How does a binder grip a surface where charged and greasy side chains sit side by side? This site on UPF0125 protein GXP23_05470, from Gammaproteobacteria, is made mostly of strands and loops, with acids, arginines and nonpolar groups all within reach of one nanobody. Every effect on binding described here, like every structure, comes from a prediction model and not from a lab experiment.

The target: MSDLSNYSSKDATTIHVEVIFALPDEQTVIEVELPGQATVDDAIRQSKIMEKYPEIDLEINKTGIFGKLTKRDTVLHPDDRVEIYRPLIADPKAIRKQRAKIRGKLKDY

The starting nanobody: QVQLVESGGGLVQAGDSLRLACAASGITSSIKDMGWFRQAPGKEREYIARIYTSDGRTYYADSVKGRYTISRDNAKNTAYLQMNSLKPEDTANYYCAAMTTRPDADYGIFHYYWGQGTQVTVSS

In silico complex, binder last:
Amino acid sequence: MSDLSNYSSKDATTIHVEVIFALPDEQTVIEVELPGQATVDDAIRQSKIMEKYPEIDLEINKTGIFGKLTKRDTVLHPDDRVEIYRPLIADPKAIRKQRAKIRGKLKDY
Amino acid sequence: QVQLVESGGGLVQAGDSLRLACAASGITSSIKDMGWFRQAPGKEREYIARIYTSDGRTYYADSVKGRYTISRDNAKNTAYLQMNSLKPEDTANYYCAAMTTRPDADYGIFHYYWGQGTQVTVSS
């Protein structure tokens, strides 16, 4: 039975998107394959980018598509790039929350 | 701050080729990628292609894969879009975009700079 190769090449409901975390010196792009109607949140979860960057907290980090701030429940189009933004440096409350999260993850409890 | 100027648009016949250029000026060392989008009348802006400055990786929308090629001249800070086998449905205003990271005071938000667009019209 050789139908499996036809499945993967002919799935018109599958979209390809990219997920990136906005770092000044890093240009890692994580490509993700998702079903149609997938959202920004789905892309972030599927990418596992928060495992690679444990400092990400979606309650603090804004998200967007091609530079436009976008809600996490927004439905994606093929070839969208989902962007996770770092907090603004001039927002001390967000910076303190981010630092506390990083310190908590480093503790052995 | 980055400024983008597109050139190379025009009126061509179906089956023709056309090469667009996007020249970047300003603080070009901040550019992380350059890319192309297009917008036909009455339609949403469509992603076409991008190229990353660090390693030259390229990505293409399925609608143009195999017909369009994006490239970059690092010395001129210029991205090119080679468009082959043009069809009437490729008629659109083509926009160059550059994505940058903010300087140190406000980094972590991507900043997109856009050109004013160059019209490509493909007659049958």
């Amino acid at each position: 039975m050789s139908d499996l190769s036809n499945y993967s090449s002919k799935d018109a409901t599958t979209i390809h998107v990219e997920v990136i975390f906005a770092l000044p010196d890093e240009q890692t792009v994580i490509e993700v394959e998702l079903p149609g109607q997938a959202t920004v949140d789905d892309a972030i979860r599927q990418s596992k980018i928060m495992e690679k960057y444990p400092e990400i907290d979606l309650e603090i980090n804004k998200t967007g598509i091609f530079g436009k701030l976008t809600k996490r429940d927004t439905v994606l189009h093929p070839d969208d790039r989902v962007e996770i933004y770092r907090p603004l440096i001039a927002d001390p409350k967000a910076i303190r929350k981010q630092r506390a999260k990083i310190r908590g993850k480093l503790k052995d409890y | 701050q980055v400024q983008l100027v597109e050139s190379g648009g025009g009126l061509v016949q179906a089956g023709d080729s056309l090469r667009l250029a996007c020249a970047a000026s300003g603080i070009t060392s901040s550019i992380k990628d350059m890319g192309w989008f297009r917008q036909a009348p009455g339609k949403e802006r469509e992603y076409i292609a991008r190229i990353y400055t660090s390693d030259g990786r390229t990505y293409y929308a399925d609608s143009v894969k195999g017909r369009y090629t994006i490239s970059r001249d690092n010395a001129k800070n210029t991205a090119y879009l080679q468009m082959n086998s043009l069809k009437p449905e490729d008629t659109a205003n083509y926009y160059c975009a550059a994505m940058t990271t903010r300087p140190d005071a406000d980094y972590g938000i991507f900043h997109y700079y856009w050109g004013q667009g160059t019209q490509v019209t493909v007659s049958s």

Numbering runs sequentially along each chain, with no antibody scheme. All edits are in the binder, and each mutant is made from, and compared with, the best design so far.

Problem: What does M99F do in the binder's CDR3 loop?

Solution: Predicted affinity increases, and the edit stays. M99 only grazes target R81, whereas F99 rests against target I20 and A22, a nonpolar patch that plausibly suits a ring. The binder shifts: its T101 reaches target L23, while its F110 gives up target I20, A22 and E83.

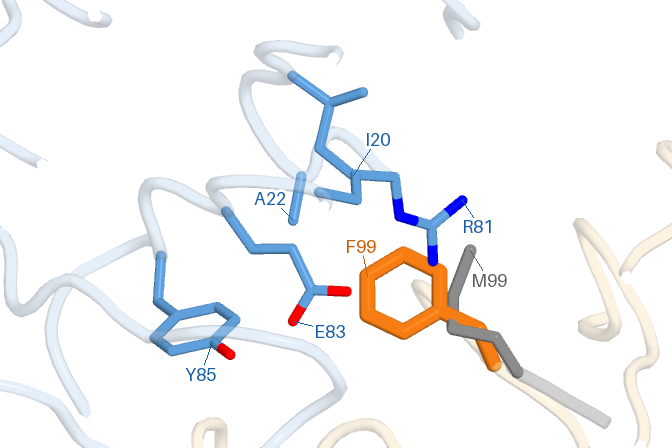
M99F near target I20, A22 and R81, with the old side chain gray, the new one orange and target residues blue. Throughout, dashed lines are the polar contacts of just the one model drawn; the discussion ignores those that don't recur across predictions.

Problem: How does R50N fare in CDR2?

Solution: It ranks worse and is dropped. R50 forms a salt bridge with target E18 and lies against target F66 and R81, while the short, neutral asparagine just brushes R81. The arginine's reach and charge seem worth the cost of sitting beside another positive group.

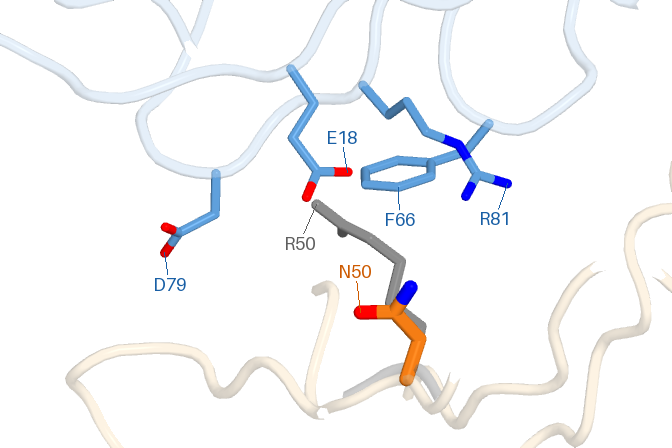
R50N with target E18, F66, D79 and R81.

Problem: What about Y52M, also in CDR2?

Solution: The mutant scores below the best design so far, so Y52 remains. The tyrosine hydrogen-bonds to target E18 and R81 and leans on target V29. Methionine loses those bonds and makes only glancing contact. The pose moves too, taking binder Y59 off target E18 and E31.

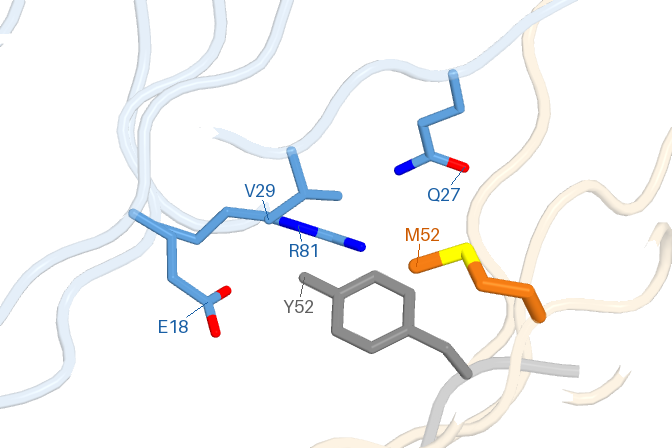
Y52M with target E18, Q27, V29 and R81.

Problem: What happens when K32Y in CDR1 is paired with I109Y in CDR3?

Solution: The pair ranks better, and both edits are carried forward. Y32 trades the lysine's hydrogen bond to the target P24 backbone for packing against target I20 and Q27, keeping a backbone bond to Q27. Y109 settles on target P87 and I89, where isoleucine only skimmed target G67. The pose shifts, and binder R57 and Y59 gain bonds to the target backbone. Both rings find nonpolar surface, so either could be responsible.

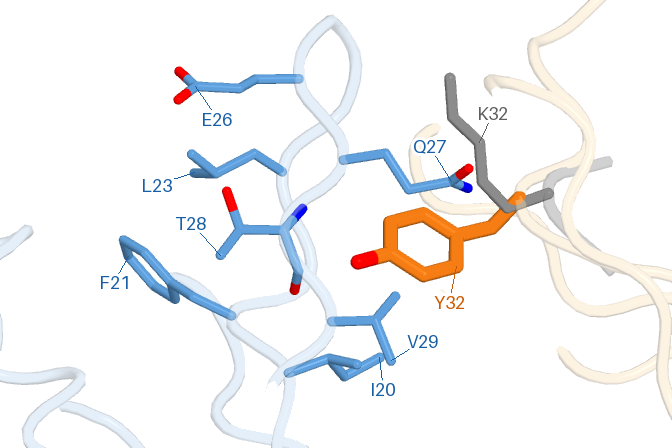
K32Y with target I20, L23, Q27 and V29.

Problem: How does CDR1 respond to S30L with Y32V?

Solution: Predicted affinity is lower, and neither edit is kept. L30 adds just a faint touch on target P24 where serine had no steady partner. V32 still meets target Q27 but loses the backbone bond to it and the contact with target I20. Binder S54 also lets go of Q27. Valine may be too short, though the two edits cannot be separated.

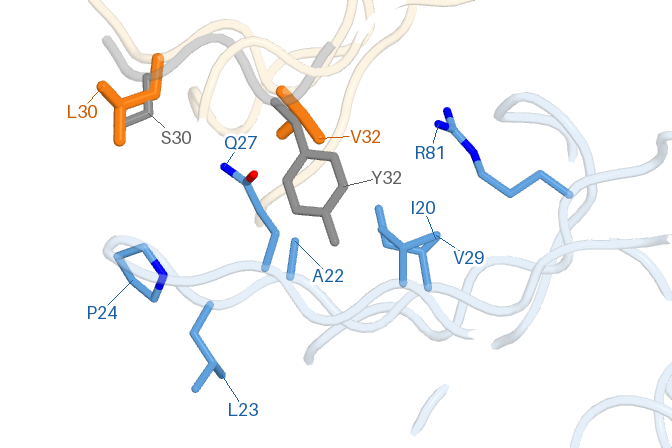
S30L and Y32V with target I20, P24 and Q27.

Problem: What comes of F99W and F110Y together in CDR3?

Solution: This mutant is far less likely to bind, by the model, and is discarded. F99 had been lying against target A22 and E83, and F110 against target G67 and Y85. The model cannot place the mutant reliably, so there are no new contacts to read. Crowding by the larger rings is only a guess.

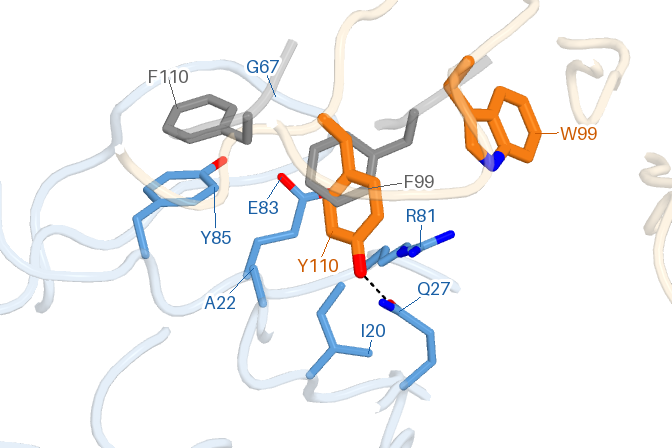
F99W and F110Y with target A22, G67, E83 and Y85.

Problem: What does S30F do by itself?

Solution: Predicted affinity is about the same, so the serine stays. F30 reaches target P24 and D25, and binder T53 gains a backbone bond to target Q27, but binder R57 loses its salt bridge with target E31. Added contact need not bring a net gain.

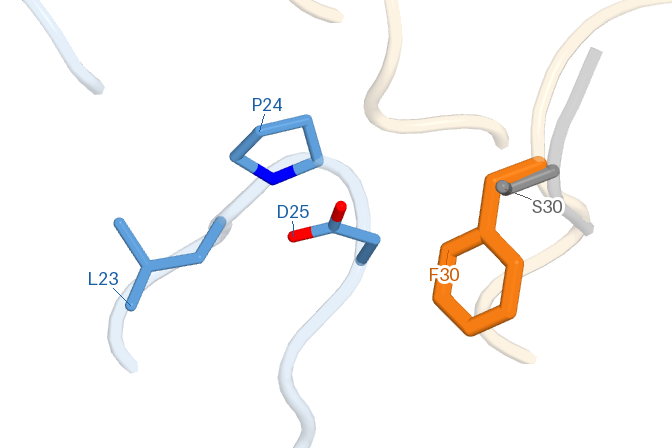
S30F with target L23, P24 and D25.

Problem: How does Y32D fare alongside Y107S in CDR3?

Solution: Predicted affinity decreases sharply, and the pair is dropped. D32 keeps some contact with target Q27 but loses target I20 and the backbone bond. A small acid is probably a poor substitute for a ring beside isoleucine. Neither residue at binder position 107 touches the target steadily, so contacts cannot explain any part it plays.

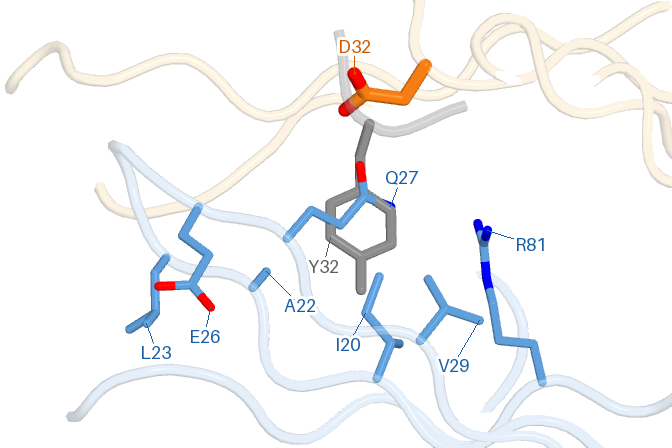
Y32D with target I20, E26 and Q27.

Problem: And Y32V combined with Y107W?

Solution: It ranks far worse, and both tyrosines remain. W107 gains contact with target P87, but V32 again misses target I20, and binder R57 and Y59 lose their bonds to the target backbone. The fall is steeper than when Y32V came with S30L, which hints that the second edit matters too.

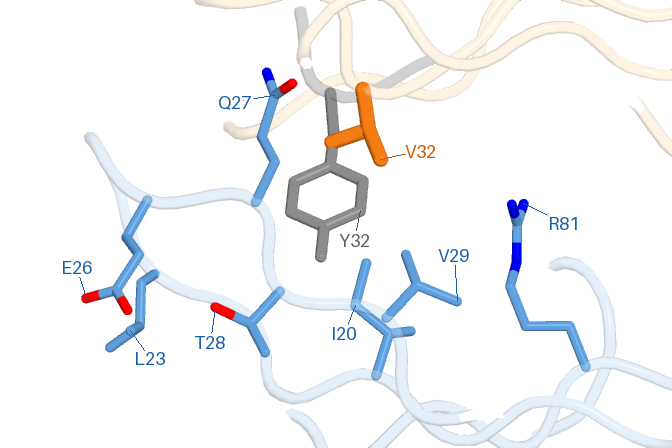
Y32V with target I20, Q27 and V29.

Problem: What follows from R50W with Y112F in CDR3?

Solution: The mutant scores far below the best design so far and is set aside. No trustworthy pose emerges. Tryptophan removes the charge that paired with target E18. Y112 lies on target F66 and G67 and hydrogen-bonds to target R81 and E83, and phenylalanine lacks its hydroxyl. Either loss could matter.

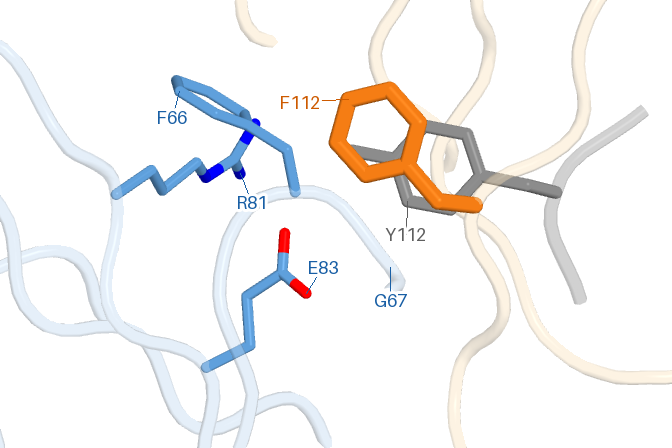
Y112F with target F66, G67, R81 and E83.

Problem: What do T101I and P103F do in CDR3?

Solution: Predicted affinity is higher, and this becomes the best design so far. I101 gives up the threonine's hydrogen bonds to target L23 and R86 but extends its packing from target A22 and L23 to P24. F103 covers target P24 and D25, where proline had no steady contact. Binder D104 and G108 gain backbone bonds to target R86 and P87, while binder R57 loses its salt bridge. Nonpolar cover seems to suit this target loop, though the credit belongs to the pair.

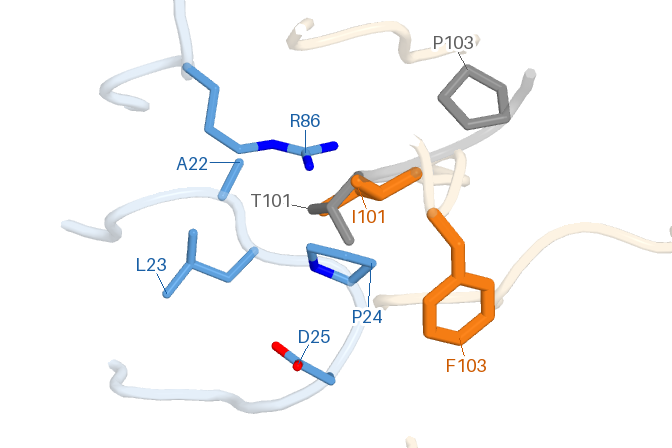
T101I and P103F with target A22, L23, P24 and D25.

Problem: How does R50Q fare with R102K in CDR3?

Solution: It ranks far worse, so both arginines stay. Q50 hydrogen-bonds to target R81 but loses the E18 salt bridge, the F66 contact and a bond to the target D79 backbone. K102 loses a backbone bond to target R86. The binder shifts, pulling its Y32 off target I20 and Q27. The result fits a need for arginine at 50 without isolating it.

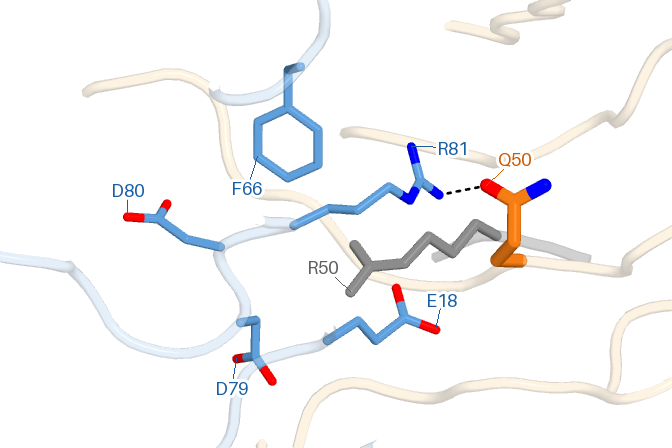
R50Q with target E18, F66, D79 and R81.

Problem: What is the effect of F103E?

Solution: The ranking is essentially unchanged, and F103 is retained. Glutamate keeps the contact with target P24 and loses target D25, while binder Y109 picks up target L88. A ring here seems dispensable, so the earlier gain may owe more to I101 or to removing the proline.

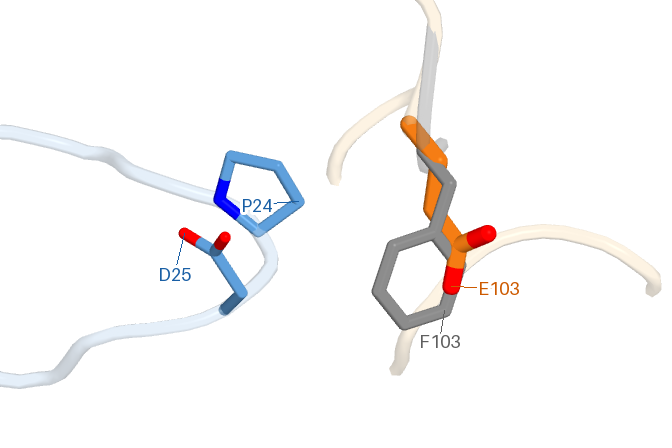
F103E with target P24 and D25.

Problem: What does Y52F do?

Solution: Predicted affinity is much lower, and the tyrosine stays. F52 still lies against target Q27 and V29 but loses both hydrogen bonds and packing with target E18 and R81. Binder R50 also slips off target F66 and D79. Only a hydroxyl has gone, so, as the methionine suggested, polar bonding appears central here.

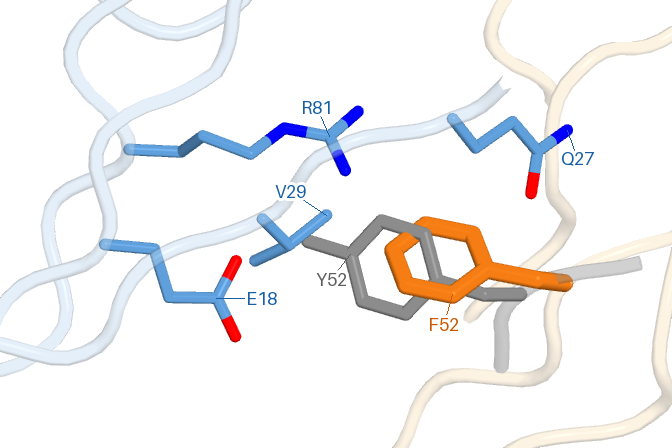
Y52F with target E18, Q27, V29 and R81.

Problem: What happens with Y32K and F103P, which restore two starting residues?

Solution: The mutant is less likely to bind, by the model, and is not kept. K32 regains its bond to the target P24 backbone but gives up packing on target I20 and Q27. P103 only brushes P24. This is consistent with a preference for Y32, although proline may share the blame.

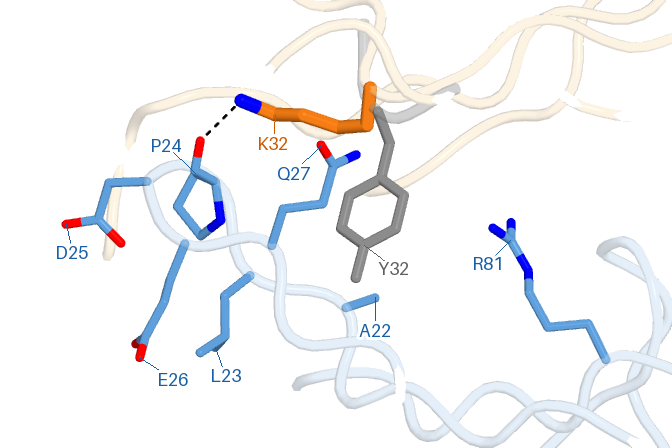
Y32K with target L23, P24 and Q27.

Problem: How do D33A in CDR1 and D104Y in CDR3 fare?

Solution: They rank far worse and are dropped. D33 had formed a salt bridge with target R81, which alanine cannot, and D104 a backbone bond with target R86. The model gives no dependable pose, leaving the cause unresolved.

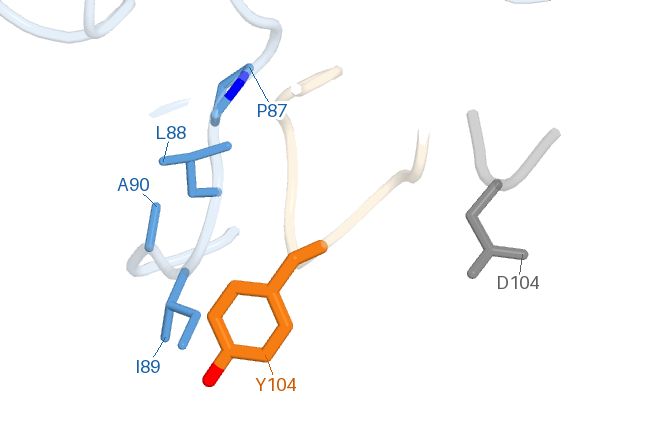
D104Y, laid onto the earlier design's pose, with target P87, L88, I89 and A90.

The best design overall carries K32Y, M99F, T101I, P103F and I109Y. It ranks far better than the start, and its predicted interface is confident.

Its sequence: QVQLVESGGGLVQAGDSLRLACAASGITSSIYDMGWFRQAPGKEREYIARIYTSDGRTYYADSVKGRYTISRDNAKNTAYLQMNSLKPEDTANYYCAAFTIRFDADYGYFHYYWGQGTQVTVSS

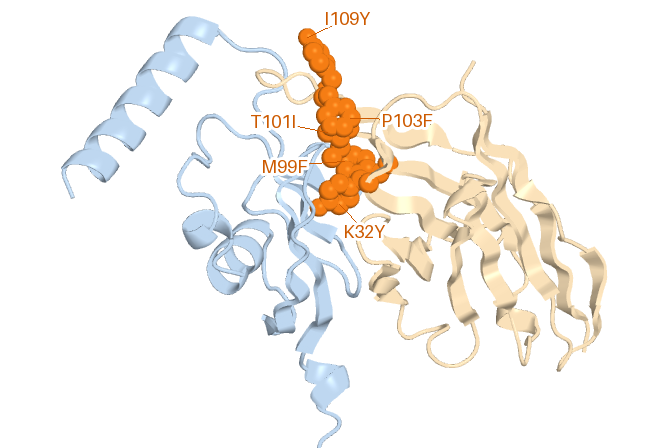
The whole final complex, with the target pale blue, the binder pale orange and side chains that differ from the start as orange spheres.

So what does this target want? The predictions favor a polar network around target E18 and R81. Binder position 50 calls for a long, positive arginine, and 52 for a tyrosine with its hydroxyl, both supported by single edits. Binder D33 and Y112 also bond to R81 and look worth keeping, though they were changed only in pairs.

Beside that network, the predictions favor nonpolar cover over target I20 and A22 through P24: phenylalanine at binder position 99 and, on evidence from paired edits, tyrosine at 32 and isoleucine at 101. Binder F110 and Y112 cover the area around target G67, and CDR3 makes backbone bonds to target R86 and P87. Binder positions 30 and 103 look tolerant, and Y109 has no steady contact in the final complex.

The predictions argue against removing the charge at 50 or the hydroxyl at 52, putting small or charged residues at 32, and enlarging 99 and 110 together.